Designing a nanobody against Bacillus holo-[acyl-carrier-protein] synthase

The target, holo-[acyl-carrier-protein] synthase from Bacillus: MGIDIQSINEIESSIEKHGLKFLNKIFTSEEIAYCSNKHKPSQHFAARFSAKEAFLKALGTGIGSGFCLKDVVVLNKDSGEPYLTYCNQVNRVVIEKKLKAFVSLSHSLEYSIAQVILEHDLT

The starting nanobody: QVQLVESGGGLVRPGGSLRLSCAASGSNIEVYSMGWYRQAPGKQRELVARISITRRIEYADSVKGRFTISRDNAKNAVYLQMNSLKPEDTAVYYCNALLKDIIDIEYWGQGTQVTVSS

Computed backbone of the complex, before any changes:
């Protein structure tokens, strides 16, 4: 299990200062398009950032070494429910270890929080 | 490349209203900081309003409370609602798109004339 909390204002400040240079390090183009079109973009960016960090923490030390946050992708179902997809080395680990992830997001005015639970996918 | 086309300018009496539109093409504006600038004859181009990708908004002091900037990323458009217009608002209004990246890239429209006159 992994958990992470992010300041919405600190994420917003990084976006305002660095623009696409910052966003491209952390988010895919799909994630940027989704968040940028929301009423409160910075809240959604912060929530995704938290989810990526929580996932890497759930993998544990040594497994997540050298992984990029961009390779953990946060998408939404039509219901609005968040789920994770993966790229590159992260995807290889998820497949090899037969992992299934569950993610939950919450926020206040100032913070976004994410929790990730990993289990074996026996299906 | 982004191409910007302004519309909605014209002649209006003092106290009137206009809505400017900026249609963008060539790229999606969702990652751009979008702005409206104006230039009166014999004056320097000045910022009127700007809206960032996080929807943080800035206005020139001279237009606060009278003008409202908005963006519609789905329509690839930016708007400037201008209320309580004054003769000093007379200018050519330009749409601006700024991409902040490793190298900042800036695009301008051709402009639309706004004239506030009795």
């Amino acid at each position: 299990m992994g958990i992470d909390i992010q300041s919405i204002n600190e994420i917003e400040s990084s976006i305002e200062k660095h623009g696409l240079k910052f966003l491209n390090k952390i988010f895919t183009s799909e994630e940027i398009a989704y968040c940028s079109n929301k009423h409160k973009p910075s809240q959604h960016f912060a929530a995704r950032f938290s989810a990526k960090e929580a996932f890497l923490k759930a993998l544990g030390t040594g497994i997540g070494s050298g992984f990029c946050l961009k390779d953990v992708v946060v998408l939404n179902k039509d219901s609005g429910e968040p789920y994770l997809t993966y790229c590159n080395q992260v995807n290889r680990v998820v497949i090899e270890k037969k992992l299934k992830a569950f993610v939950s997001l919450s926020h206040s005015l100032e913070y976004s929080i994410a929790q990730v639970i990993l289990e074996h996918d026996l299906t | 490349q982004v191409q910007l086309v302004e519309s909605g300018g014209g002649l209006v009496r003092p106290g009137g209203s206009l809505r400017l539109s900026c249609a963008a093409s060539g790229s999606n504006i969702e990652v751009y900081s979008m702005g409206w600038y104006r230039q009166a004859p014999g004056k320097q181009r000045e910022l009127v309003a700007r809206i960032s990708i996080t929807r943080r908004i800035e206005y020139a002091d001279s237009v606060k409370g009278r003008f409202t900037i908005s963006r519609d990323n789905a329509k690839n458009a930016v708007y400037l609602q201008m209320n309580s217009l004054k003769p000093e608002d007379t200018a050519v209004y330009y749409c601006n798109a700024l991409l902040k990246d490793i190298i900042d890239i800036e695009y301008w429209g051709q402009g639309t004339q706004v004239t506030v006159s009795s």

The site is largely helical. It includes target residues N9, E12, S13, I15, E16, K17, H18, L20, K21, L23 and N24, then I32, A33, S36, N37, P41 and S42, with G19, K38 and H39 in loops. Numbering is sequential along each chain, not by an antibody scheme.

Every structure and binding effect here is computed, not measured. Each round makes one mutation in the nanobody and compares the result with the parent, the best design so far.

Problem 1. What does E30→L, in CDR1, do to the starting design?

Solution. It gives a predicted gain. The glutamate rests against target A33, while leucine reaches both A33 and S36, although the binder's framework residue N73 loses its hydrogen bond to target N37. An uncharged side chain may suit this patch of small, neutral residues better than a carboxylate does. L30 is carried forward.

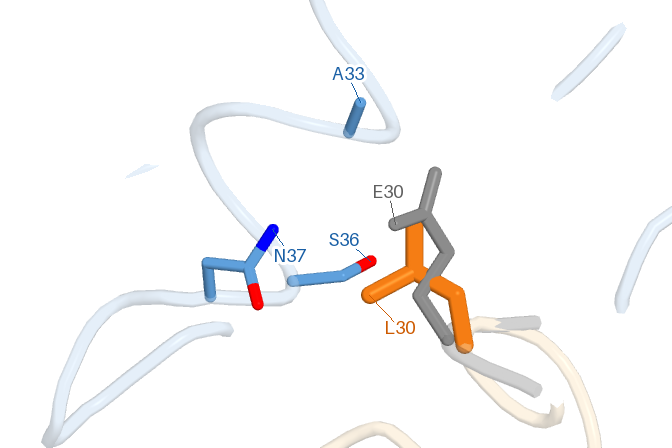
E30→L beside target A33, S36 and N37, with the old side chain gray, the new one orange and target residues blue. Here and below, any dashes link polar atoms that lie close in one sampled model; the text counts only contacts that most of the models share.

Problem 2. How does the design respond to D101→E, in CDR3?

Solution. Computed binding goes down. Both acids lie against target L20, and binder K100 even gains a hydrogen bond to the backbone of target E16. The charge is unchanged, so the extra methylene may be the difficulty, but the contacts do not show why. D101 stays.

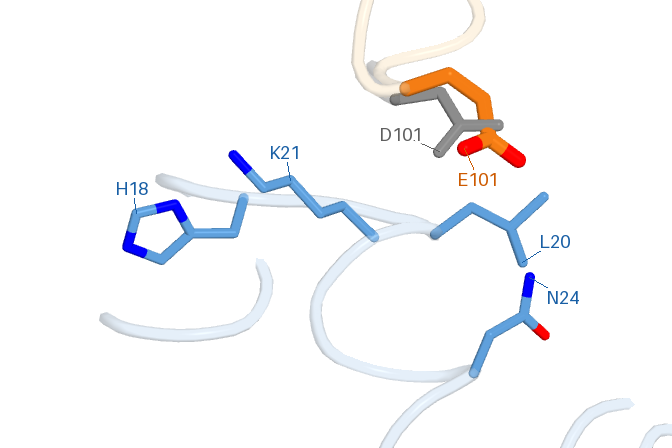
D101→E with target H18, L20, K21 and N24.

Problem 3. What about an aromatic ring at the same position, D101→F?

Solution. The result is a predicted loss. Phenylalanine touches target L20, as aspartate does, and finds no new partner. A hydrophobic ring beside a leucine looks attractive, but it apparently does not replace whatever the short acid provides. The parent stands.

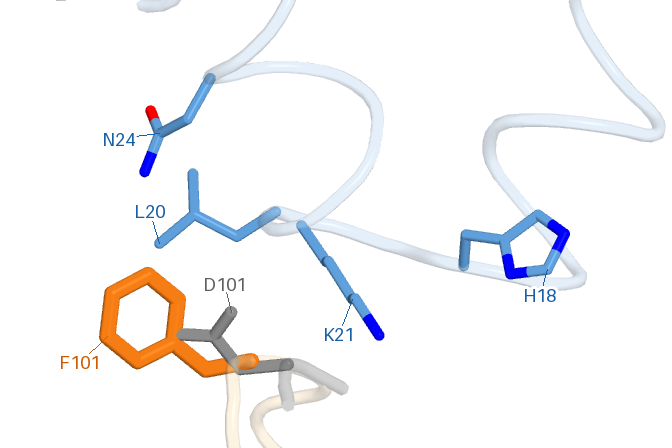
D101→F with target H18, L20, K21 and N24.

Problem 4. S52→G removes a side chain from CDR2. What follows?

Solution. Computed binding goes up. Serine hydrogen-bonds to target E16, whereas glycine only grazes it. In exchange, the backbones of binder I53 and T54 both form hydrogen bonds to E16, and T54 also packs against it while giving up a bond to target E12. Removing the serine probably lets the loop settle around the glutamate, so that main-chain groups can hold it. G52 joins the parent.

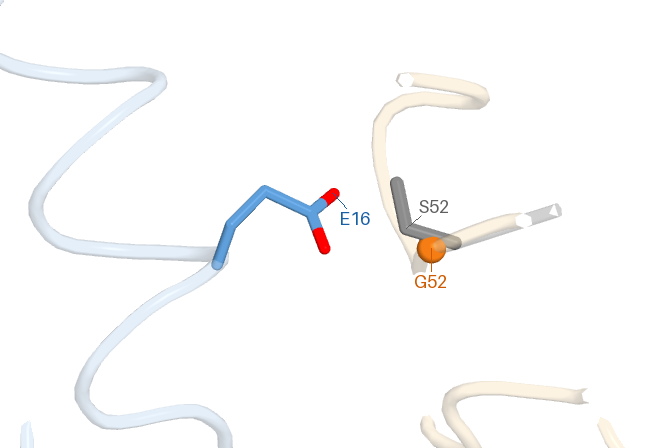
S52→G with target E16.

Problem 5. What is the effect of I29→E, in CDR1?

Solution. A large predicted loss follows. Neither residue makes a lasting contact with the target, but the neighboring binder L30 loses its packing on target A33. A hydrophobic residue here often tucks into the nanobody and anchors CDR1, so a charge may unsettle the loop. I29 is kept.

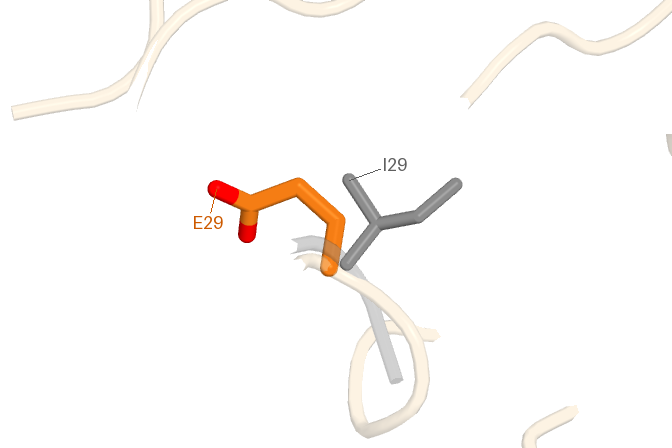
I29→E, with no target residue near enough to draw.

Problem 6. How does G52→W, in CDR2, compare with the parent?

Solution. Computed binding falls sharply. Tryptophan packs against target E16, binder R56 gains a salt bridge to it, and binder K100 and L30 pick up packing on target E16 and N37 respectively. But the backbone hydrogen bonds from binder I53 and T54 to E16 disappear, as does K100's bond to the E16 backbone. With glycine ahead of both serine and tryptophan, the likely lesson is that the loop needs room to approach E16. G52 stays.

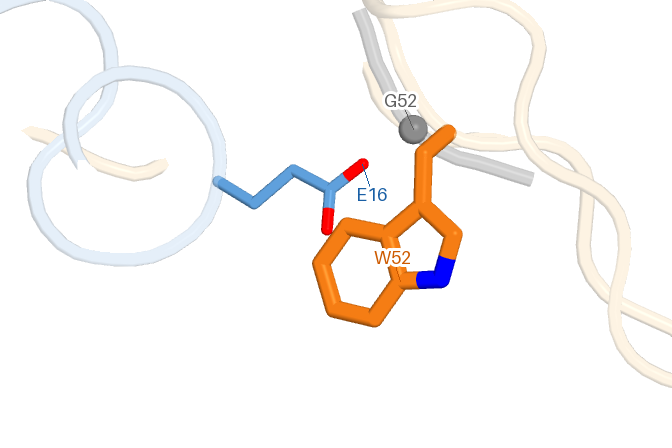
G52→W with target E16.

Problem 7. R56→V takes a positive charge out of CDR2. What happens?

Solution. Predicted binding is about the same. Valine lies against target E12 and E16 just as arginine does, and binder T54 loses its packing on E12. Despite the two acidic neighbors, the charge seems to contribute little in this parent. With nothing gained, R56 remains.

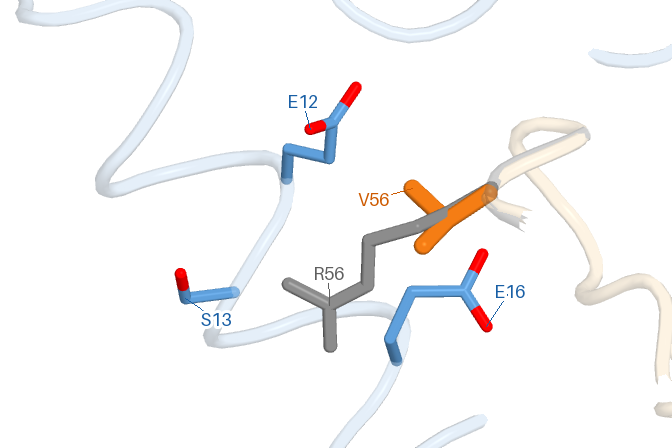
R56→V with target E12, S13 and E16.

Problem 8. How does a branched hydrophobic residue fare in CDR3, with D101→I?

Solution. It brings a predicted loss. Isoleucine keeps the contact with target L20. Binder I53 now touches target G19, and binder K100 packs on target H18 and bonds to the backbone of target K17. These additions do not explain the decline, and they show that more contacts need not mean a better design. D101 is retained.

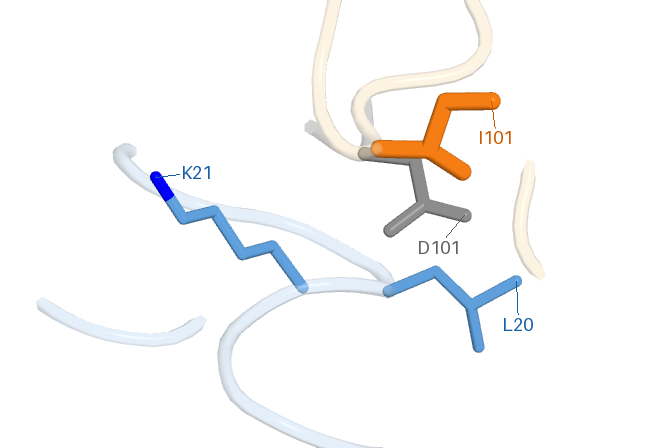
D101→I with target L20 and K21.

Problem 9. What does proline do there, in D101→P?

Solution. Computed binding drops. Where aspartate sits against target L20, proline only brushes L20 and K21. It also restricts the backbone and lacks an amide hydrogen. Since glutamate, phenylalanine and isoleucine lose too, aspartate's particular combination of short reach and polarity may suit the loop. The parent is unchanged.

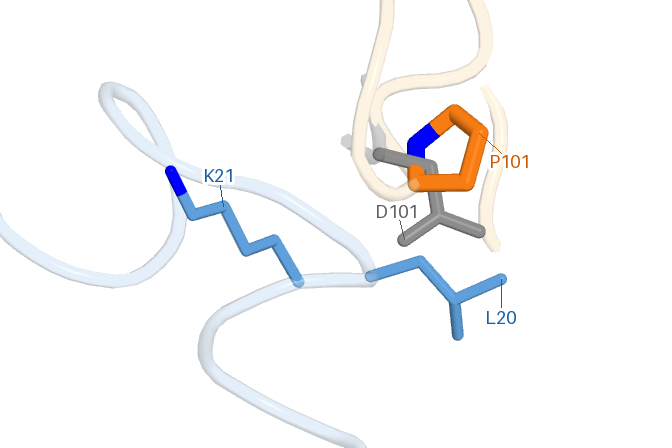
D101→P with target L20 and K21.

Problem 10. What comes of I53→E, in CDR2?

Solution. The predicted loss is large, and the variant cannot be placed on the target with confidence. In the parent, isoleucine packs on target I15 while its backbone bonds to target E16. Glutamate would put a charge against a hydrophobic residue and close to another acid, which plausibly disrupts the fit. I53 stays.

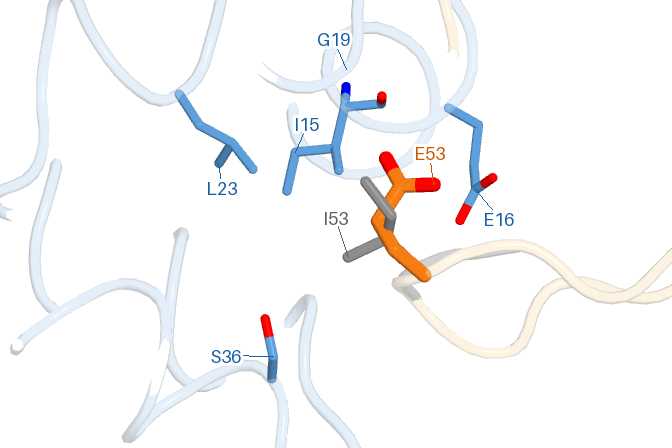
I53→E laid onto the parent's pose, with target I15, E16, G19, L23 and S36.

Problem 11. L99→G removes a side chain from CDR3. What is the result?

Solution. Computed binding goes down steeply. Leucine packs against target L20, and glycine makes no consistent contact at all. A new hydrogen bond from binder T54 to target E12 does not compensate. The leucine pair is probably an important hydrophobic contact, though glycine may also loosen the loop. L99 is kept.

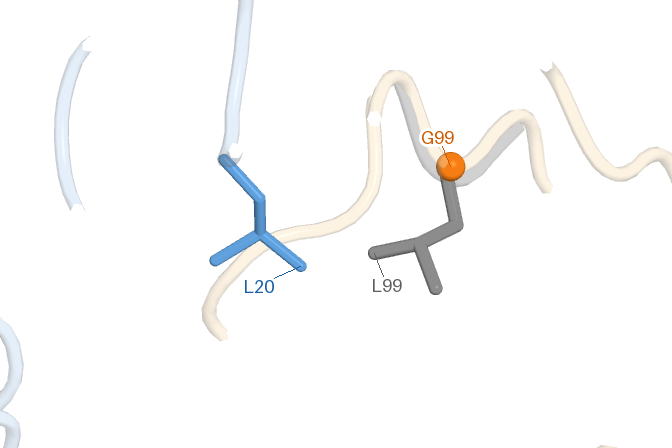
L99→G with target L20.

Problem 12. How is T54→Y, in CDR2, received?

Solution. It causes a large predicted loss, with no reliable model of the complex. The parent's threonine nestles among target E12, I15 and E16, and hydrogen-bonds to E16 through both side chain and backbone. Tyrosine also has a hydroxyl, but carries it at the far end of a ring that is probably too big for this space. T54 remains.

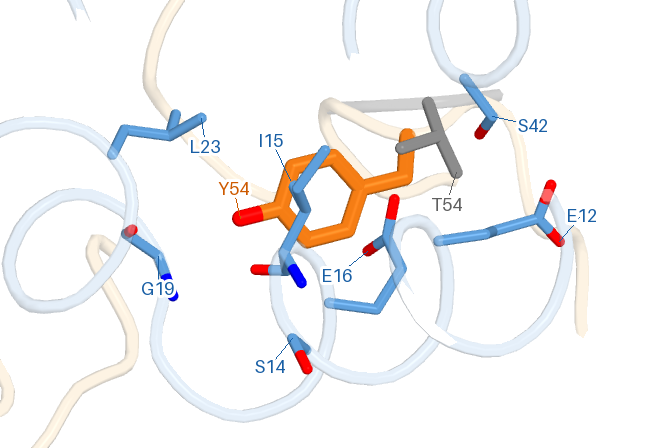
T54→Y laid onto the parent's pose, with target E12, S14, I15, E16, G19, L23 and S42.

Problem 13. What does M34→L, at the end of CDR1, change?

Solution. Computed binding holds about level. Neither side chain has a stable contact with the target. This position usually points into the nanobody's core, where one hydrophobic residue can plausibly replace another of similar size. The parent keeps M34.

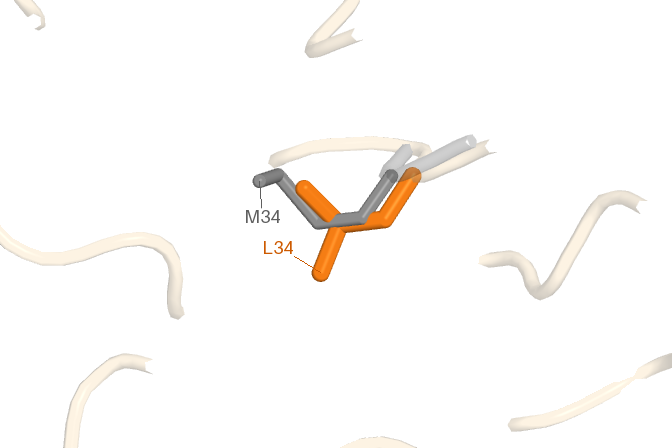
M34→L, with no target residue near enough to draw.

Problem 14. How does I53→L, in CDR2, compare?

Solution. Predicted binding is essentially unchanged. Leucine preserves both the packing on target I15 and the backbone bond to target E16, and binder L30 gains a contact with target N37. Set beside the glutamate result, this suggests that hydrophobic character matters here more than the exact branching. I53 is retained.

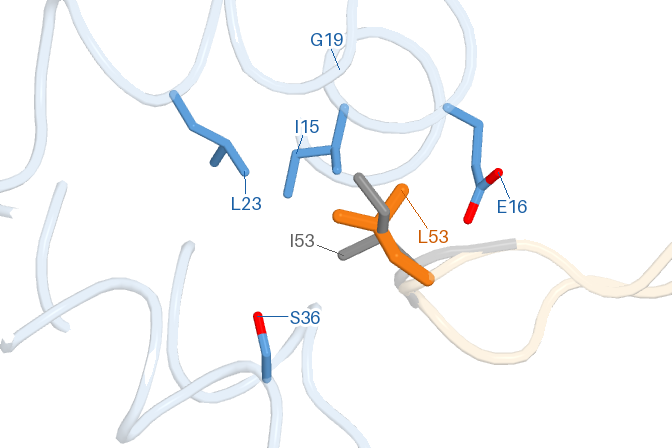
I53→L with target I15, E16, G19, L23 and S36.

Problem 15. What does L30→N do in CDR1?

Solution. The outcome is a predicted gain. Leucine's packing on target A33 and S36 gives way to a hydrogen bond from asparagine to S36, and binder N73 recovers its bond to target N37. Asparagine thus beats leucine, which beats glutamate. The patch seems to prefer a neutral residue, especially one that can pair with the serine and leave room for N73. N30 is carried forward.

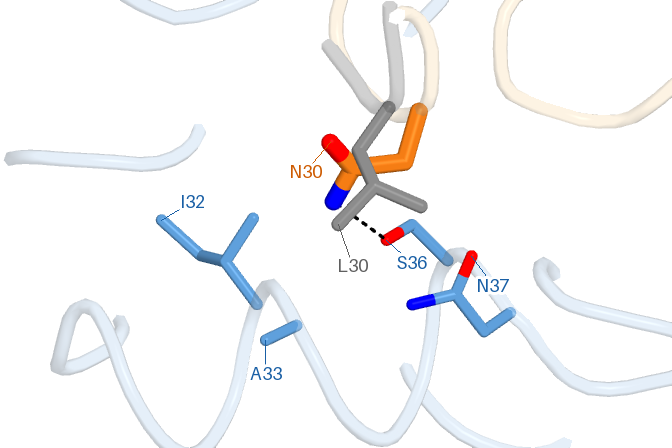
L30→N with target I32, A33, S36 and N37.

Problem 16. What is the effect of T54→Q, in CDR2?

Solution. Computed binding falls a long way, and no dependable pose emerges. Glutamine can form hydrogen bonds, but it is longer and more flexible than threonine, which fits against target E12, I15 and E16 and bonds to E16. As with tyrosine, polarity on a larger side chain seems no substitute for that compact fit. T54 stays.

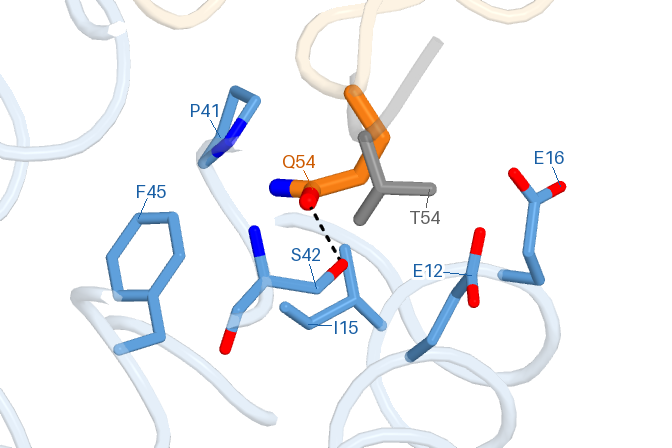
T54→Q laid onto the parent's pose, with target E12, I15, E16, P41, S42 and F45.

The best design comes from round 15 and differs from the start by E30→N and S52→G. Its predicted binding is far better than the starting design's, and its interface is modelled with confidence.

Its sequence: QVQLVESGGGLVRPGGSLRLSCAASGSNINVYSMGWYRQAPGKQRELVARIGITRRIEYADSVKGRFTISRDNAKNAVYLQMNSLKPEDTAVYYCNALLKDIIDIEYWGQGTQVTVSS

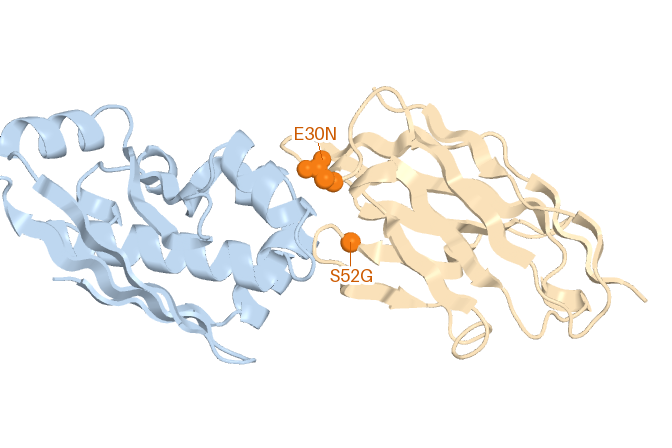
The whole final complex, with the target pale blue, the binder pale orange and the side chains that differ from the start as orange spheres.

The predictions favor a binder whose CDR2 closes around target E16 and covers target I15. That means glycine at binder position 52, isoleucine or leucine at 53, and the compact threonine at 54. Binder R56 forms a salt bridge with target E12 and a hydrogen bond to target S13 in the final model, although valine does about as well in an earlier parent.

Target L20 is a second focus, met by binder V31, L99, K100 and D101. Here the predictions favor keeping leucine at 99 and aspartate at 101. Around target S36 and N37, they favor a neutral hydrogen-bonding residue at binder position 30, alongside N73. Binder R55 bonds to the backbone of target S36 and K38 and packs on target P41, but like V31, N73 and K100 it is never mutated, so its importance is untested.

The changes to avoid, by these predictions, are bulk at binder positions 52 and 54, a negative charge at 29 or 53, removal of the side chain at 99, and trading D101 for a longer acid, a hydrophobic residue or proline.